Interviewer: We start from a 93-residue minibinder against glutamyl-tRNA synthetase from Mycoplasmatota, possibly a single domain.

Target: MSKTINFKSTIKQNGEEQIIEFSSPVTIEKEGKFEVFSFTEPNSDVHNRIELSEDEINIFASSTTVVLKKGNPIEFPLSIYLEDGTEQTFELVSEWIRDDFLKSNYYLFEYTLSRVVGSESVLIGSYTIELTIV

Starting design: SEERRERIRRAVLRLMFRFLRDHDPDDEEAMEAFLEEVRRVYREGYGDELSDEEVEARVERVRRIIKRIGELLKKYGWLAALMFLALYLLEND

The predicted pose of the binder on its target:
Amino acid sequence: MSKTINFKSTIKQNGEEQIIEFSSPVTIEKEGKFEVFSFTEPNSDVHNRIELSEDEINIFASSTTVVLKKGNPIEFPLSIYLEDGTEQTFELVSEWIRDDFLKSNYYLFEYTLSRVVGSESVLIGSYTIELTIV
Amino acid sequence: SEERRERIRRAVLRLMFRFLRDHDPDDEEAMEAFLEEVRRVYREGYGDELSDEEVEARVERVRRIIKRIGELLKKYGWLAALMFLALYLLEND
């Protein structure tokens, strides 16, 4: 029997709150300490892979990866490839804020992303991800 | 009037999100209808403080942003596109 993931992202950025929700068939696997969720976003055909554990979360969307480590903000580059082949790279910091993995078939985590500009870190936004398996 | 500028920015962002949710940026009819709503927000929000030329410049900036986000949505999905929207807006106001 195939399972379905209900994905919800509550996004707070630029003084606004936005919600992205969708449902998709999901493949769930265990790889070491990670529980791994693989699914495709409707309407974009973008493959997503989310690896959850108690102290590390990896979010893969196409060629984009966000790594979260509990208690440890992570500096990482984000590269976007433009249509002309030019690569635009941003220096980001991810920070794991909170989580709730106590319920069966329900996973919640919140993280922030900030951009490094010179010696300062400028908040981009906060993102609360809720995964519900049905 | 920083509060007014912020209010107008939020209104435009809500329109942008609604458009991206419901339409492809390559849909020219939907794009022009959306931009007319954006134009109205700038005109009503700023009144006589902006000339018609200044309003059109801001509307054209919104058109460029929406087209770029549409390209990102097709390639990277909603996660990356929303991060890029935030980065772009931080650089441009």

How does it sit?

Designer: It has no reliably predicted placement. All structures and binding changes here are computed, not observed. Each variant is compared with the baseline, the best design so far.

Interviewer: What does Lys75Val do in the binder's third helix?

Designer: The modelled interface is essentially unchanged. With either residue the placement is uncertain, so the starting design stays.

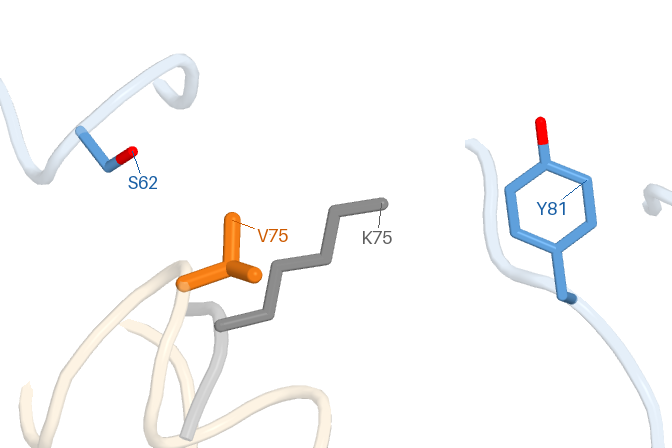
Lys75Val with target Ser62 and Tyr81; close-ups show old side chains gray, new ones orange and target residues blue. Throughout, dashed lines are the polar contacts of just the one model drawn; a bond that most other predictions lack is treated as absent in the text.

Interviewer: And Leu79Met, in a loop?

Designer: The modelled interface holds level. The more flexible side chain leaves the placement unresolved and isn't kept.

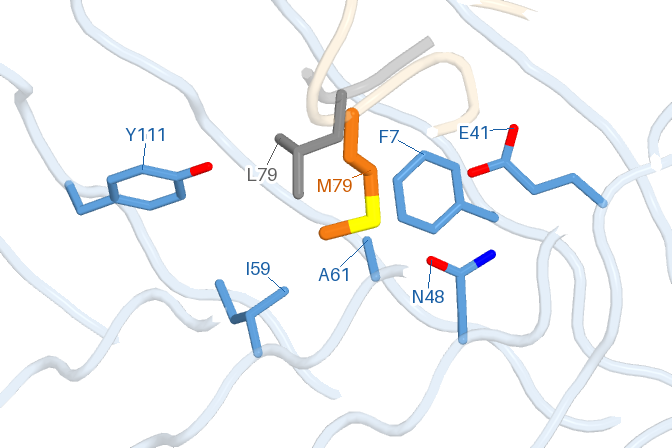
Leu79Met with target Phe7, Asn48 and Ile59.

Interviewer: Arg68Leu, Tyr76Leu and Leu89Asn together?

Designer: The modelled interface deteriorates, so they are dropped. Without a dependable placement, contacts can't say why.

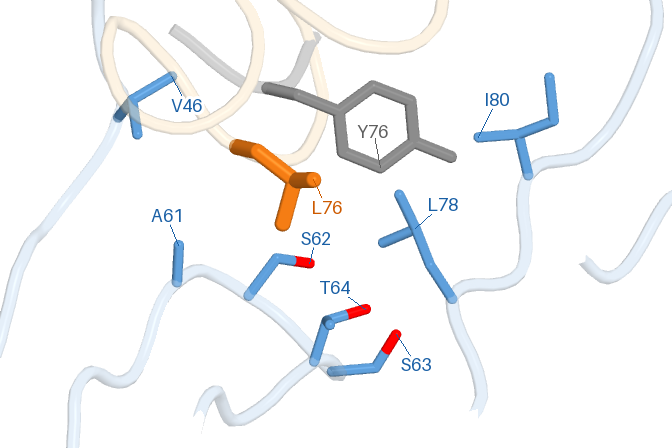
Tyr76Leu with target Ser62, Thr64 and Ile80.

Interviewer: Leu82Pro, in the fourth helix?

Designer: The modelled interface improves, giving a new baseline. The binder now has a defined position, with Pro82 against target Ile11 and its backbone hydrogen-bonding to target Gln13. Proline often suits the start of a helix, and its rigidity may steady this segment.

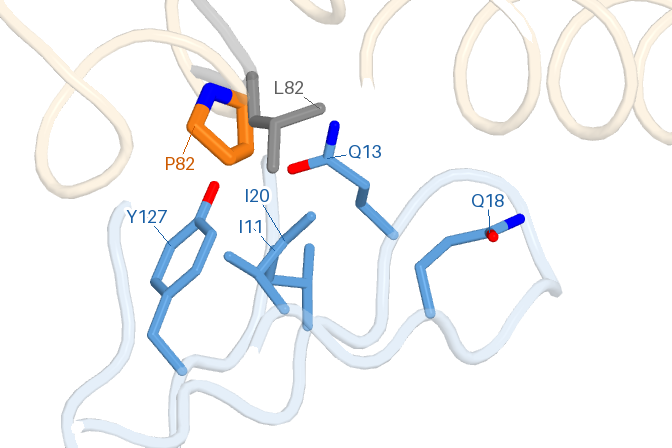
Leu82Pro with target Ile11 and Gln13.

Interviewer: Gly77Ala with Ala86Val?

Designer: The modelled interface deteriorates. Gly77 grazes target Glu41 and Val46, and Ala86 grazes target Gln13, Asn14 and Ile124; with both enlarged, the placement becomes uncertain again. Crowding or lost loop flexibility could be responsible. Neither stays.

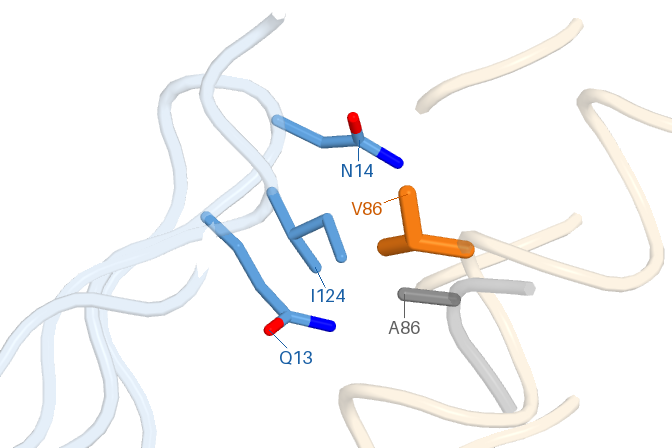
Ala86Val with target Gln13, Asn14 and Ile124.

Interviewer: Arg68His, in the third helix?

Designer: There is no real change in the modelled interface. Both residues lean on target Glu83. Histidine adds a hydrogen bond to the backbone of target Tyr81, and binder Tyr88 reaches target Leu82, but without net benefit. Arginine stays.

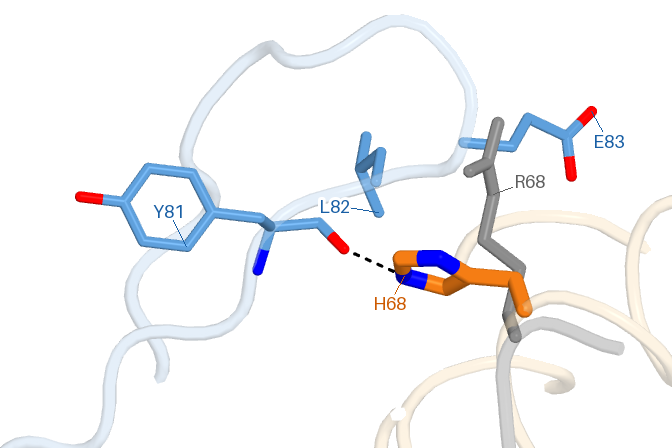
Arg68His with target Tyr81 and Glu83.

Interviewer: Leu13Tyr, in the first helix?

Designer: The modelled interface improves greatly, and this becomes the baseline. Leucine rests only on target Asn14; tyrosine lies across target Gln13, Asn14 and Glu16, hydrogen-bonding to Gln13. A broad ring with a polar tip plausibly suits this polar turn better than a purely greasy side chain.

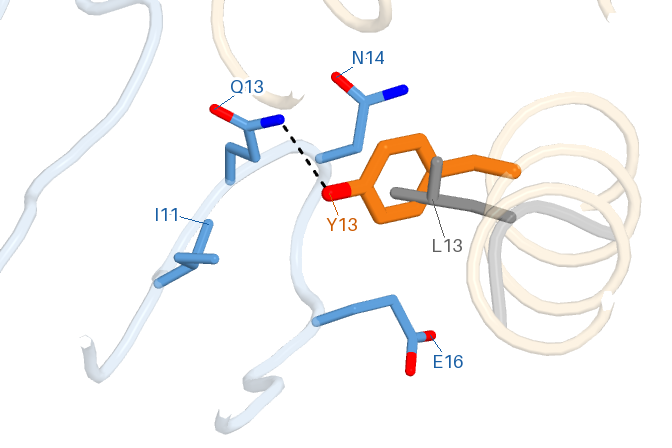
Leu13Tyr with target Gln13, Asn14 and Glu16.

Interviewer: Phe17Thr, Met83Leu and Leu90Trp?

Designer: The modelled interface deteriorates sharply. Phe17 covers target Ile11, Gln18 and Ile20, whereas threonine keeps only Gln18, adding a hydrogen bond there. Position 83 trades target Leu78 for Ile124, and Trp90 merely brushes target Asn14. Uncovering Ile11 and Ile20 may be costly, but the substitutions aren't separated. All are discarded.

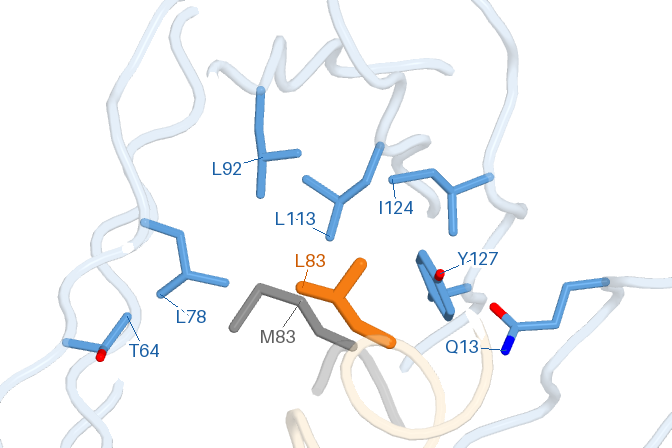
Met83Leu with target Leu78, Leu113 and Ile124.

Interviewer: Met83Ile with Glu91Asp?

Designer: The modelled interface improves, and both enter the baseline. Ile83 keeps methionine's contact with target Leu113 and exchanges target Leu78 for Tyr127. In the final loop, Glu91 lies against hydrophobic target Leu82 and Phe90, while Asp91 forms a salt bridge with target Arg115, a more natural partner for an acid. Either could account for the gain.

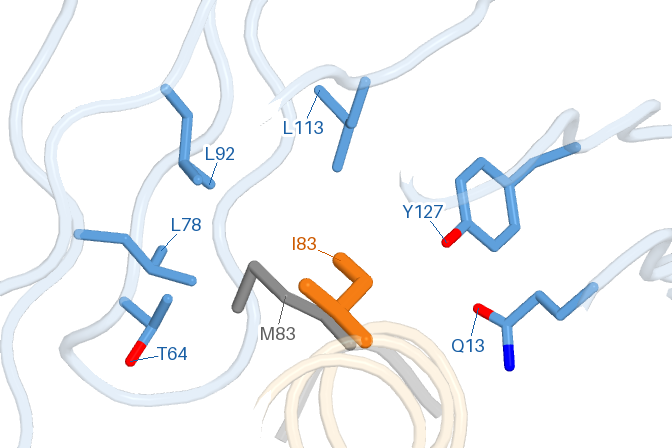
Met83Ile with target Leu78, Leu113 and Tyr127.

Interviewer: Tyr13Leu with Phe84Tyr?

Designer: A large deterioration in the modelled interface rules the pair out. Leu13 retains only target Asn14. In the fourth helix, Phe84 nestles against target Leu78, Ile80 and Phe90; tyrosine hydrogen-bonds to target Thr64 but loses Phe90. Binder Asp91 also loses its salt bridge. Reversing the earlier gain at 13 probably contributes.

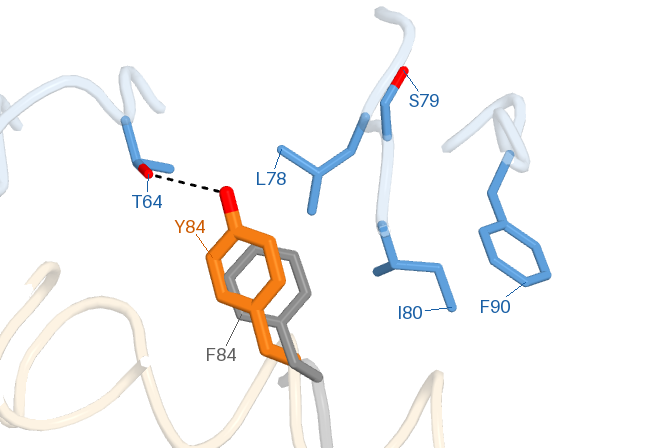
Phe84Tyr with target Thr64, Leu78, Ile80 and Phe90.

Interviewer: Tyr13Lys with Ala86Ile?

Designer: The modelled interface deteriorates markedly, and the baseline stands. Lysine gives up the ring's contacts and only skims target Asn14. Position 86 moves from target Gln13 to Ile80 as the binder shifts. Both variants enlarging Ala86 suffer, suggesting limited room, though neither changes it alone.

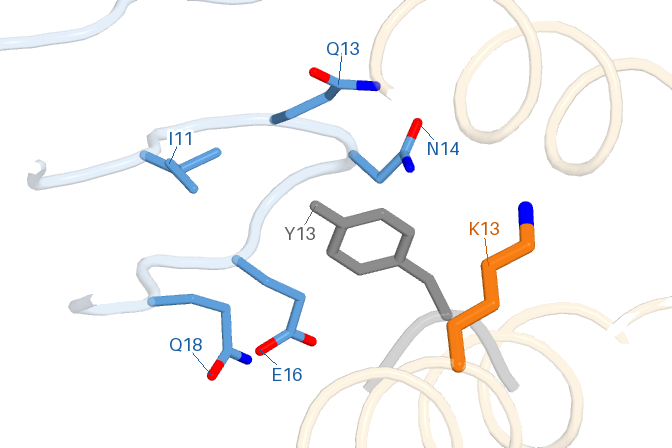
Tyr13Lys with target Gln13, Asn14 and Glu16.

Interviewer: His23Gly, Ala80Val and Leu90Asn?

Designer: The modelled interface improves substantially, and all three carry forward. Loop residue Ala80 hardly reaches target Thr64, while the larger valine sits against it. Asn90 hydrogen-bonds to target Asn14, where leucine has no steady partner. Position 23 has no stable target contact either way. Binder Ile83 also gains target Leu78 and Ile124. The fit seems snugger, but the credit can't be divided.

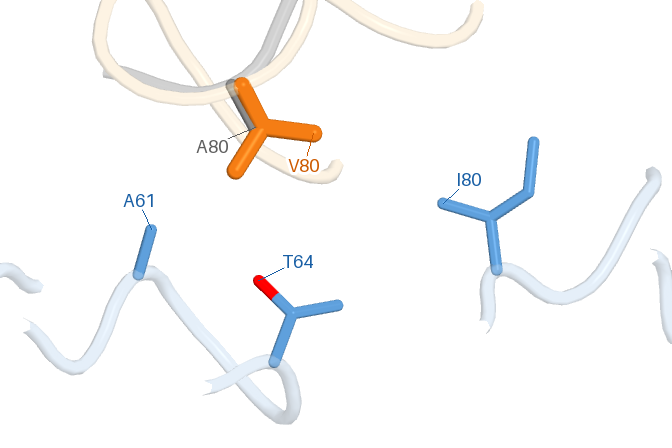
Ala80Val with target Ala61 and Thr64.

Interviewer: Arg14Tyr with Leu87Asp?

Designer: Here the modelled interface deteriorates steeply, and both are rejected. Arg14's salt bridge to target Glu16 disappears, with tyrosine just grazing target Gln18. Leu87 fits against target Phe90, Arg115 and Ile124; aspartate offers only a salt bridge to Arg115. That pairing apparently can't offset the combined losses.

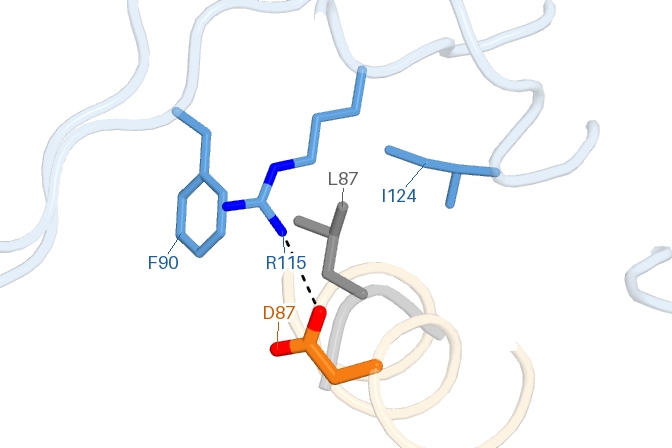
Leu87Asp with target Phe90, Arg115 and Ile124.

Interviewer: Glu71Arg, in the third helix?

Designer: The modelled interface stays about the same. Arginine turns a like-charge approach to target Glu83 into a salt bridge, but binder Lys75 loses its hydrogen bond to the backbone of target Tyr81. The effects may cancel, and glutamate remains.

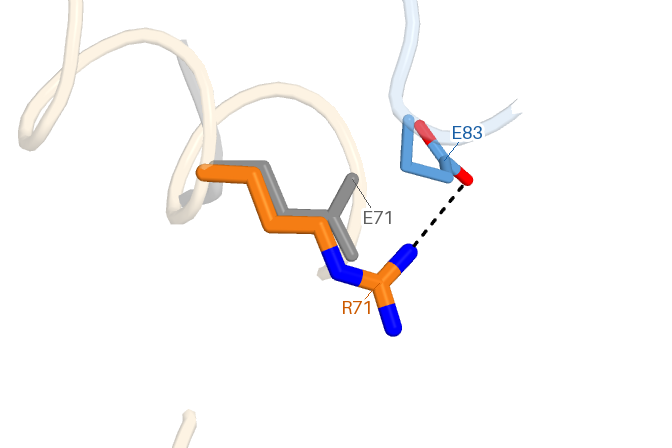
Glu71Arg with target Glu83.

Interviewer: Tyr13Ser?

Designer: It makes little difference to the modelled interface, so tyrosine stays. Serine loses the hydrogen bond and only lightly meets target Gln13, Asn14 and Glu16. The contacts don't explain this tolerance, but the ring is evidently dispensable in this baseline. Perhaps part of its earlier benefit lies in replacing leucine with something more polar.

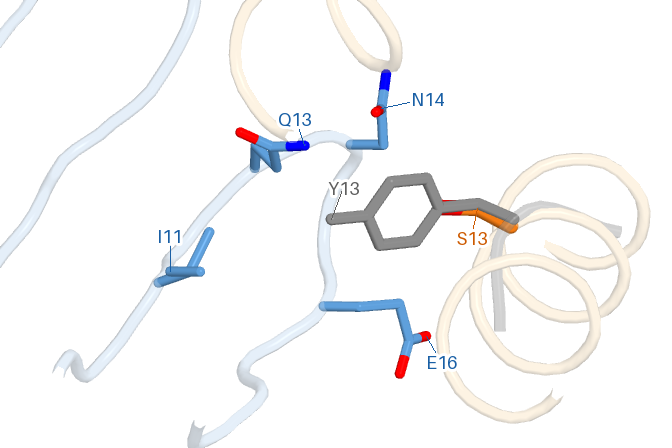
Tyr13Ser with target Gln13, Asn14 and Glu16.

Interviewer: Phe17Leu with Phe84Tyr?

Designer: The modelled interface deteriorates heavily, and neither is kept. Leu17 loses target Ile11 and Ile20, and Tyr84 again loses target Phe90. Leucine may lack the ring's reach, and a hydroxyl may fit poorly among hydrophobic neighbours, though neither substitution appears alone.

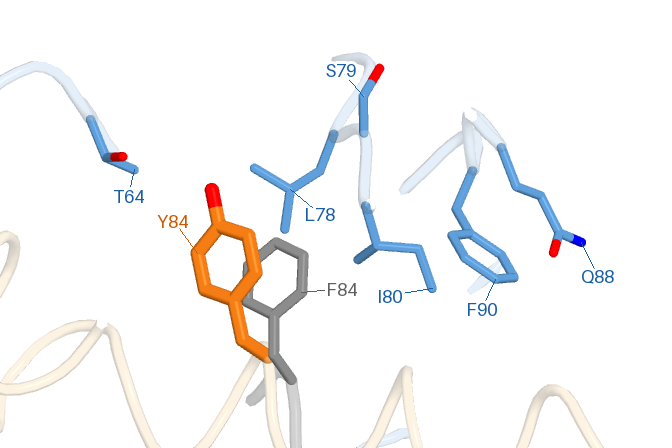
Phe84Tyr with target Leu78, Ile80 and Phe90.

Interviewer: Leu89Ile, in the fourth helix?

Designer: The modelled interface is much as before. Both isomers only brush target Asn14, so branching probably matters little. Leucine stays.

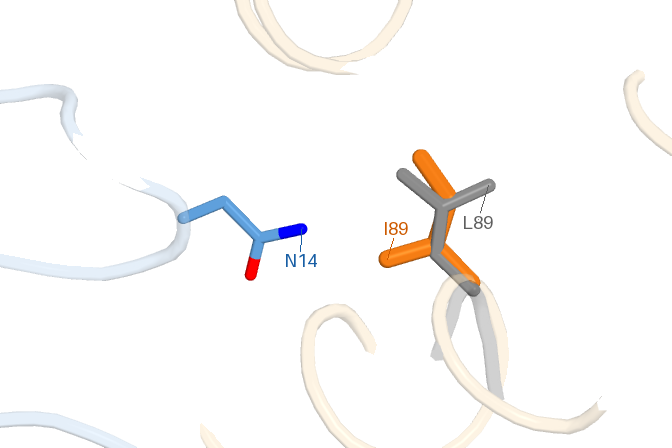
Leu89Ile with target Asn14.

Interviewer: Which design comes out best?

Designer: The one carrying Leu13Tyr, His23Gly, Ala80Val, Leu82Pro, Met83Ile, Leu90Asn and Glu91Asp. Its modelled interface is confidently placed and greatly improved over the start.

Final design: SEERRERIRRAVYRLMFRFLRDGDPDDEEAMEAFLEEVRRVYREGYGDELSDEEVEARVERVRRIIKRIGELLKKYGWLVAPIFLALYLNDND

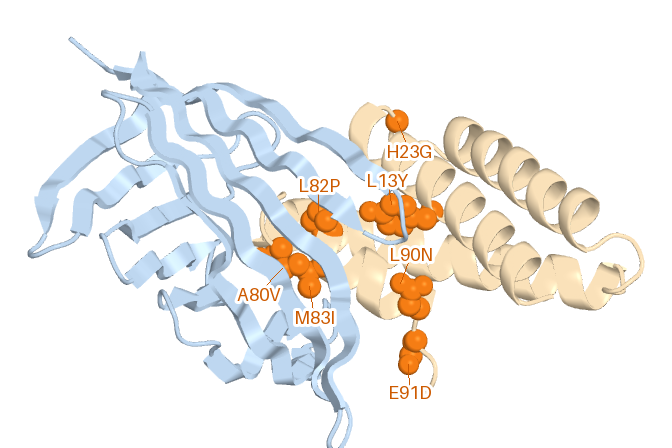
The final complex, with the target pale blue, the binder pale orange and side chains differing from the start as orange spheres.

Interviewer: What does this target want from a binder?

Designer: The predictions favor hydrophobic side chains against its strands. Binder Ile83, Phe84 and Leu87 together cover target Leu78, Ile80, Phe90, Leu113, Ile124 and Tyr127. Binder Phe17 spans target Ile11 and Ile20, Pro82 adjoins Ile11, and Tyr76, Trp78, Leu79 and Val80 extend the contact surface.

Around that core, they favor matched polar partners: binder Arg10 and Arg14 for target Glu16, Asn90 for target Asn14, and Asp91 for target Arg115. Binder position 13 accepts tyrosine or serine.

They disfavor leucine at 13 and, on evidence from combined substitutions only, shrinking Phe17, enlarging Gly77 or Ala86, removing Arg14's charge, or making Phe84 or Leu87 more polar. An added hydrogen bond or salt bridge doesn't by itself ensure better predicted binding, especially when hydrophobic packing is lost with it.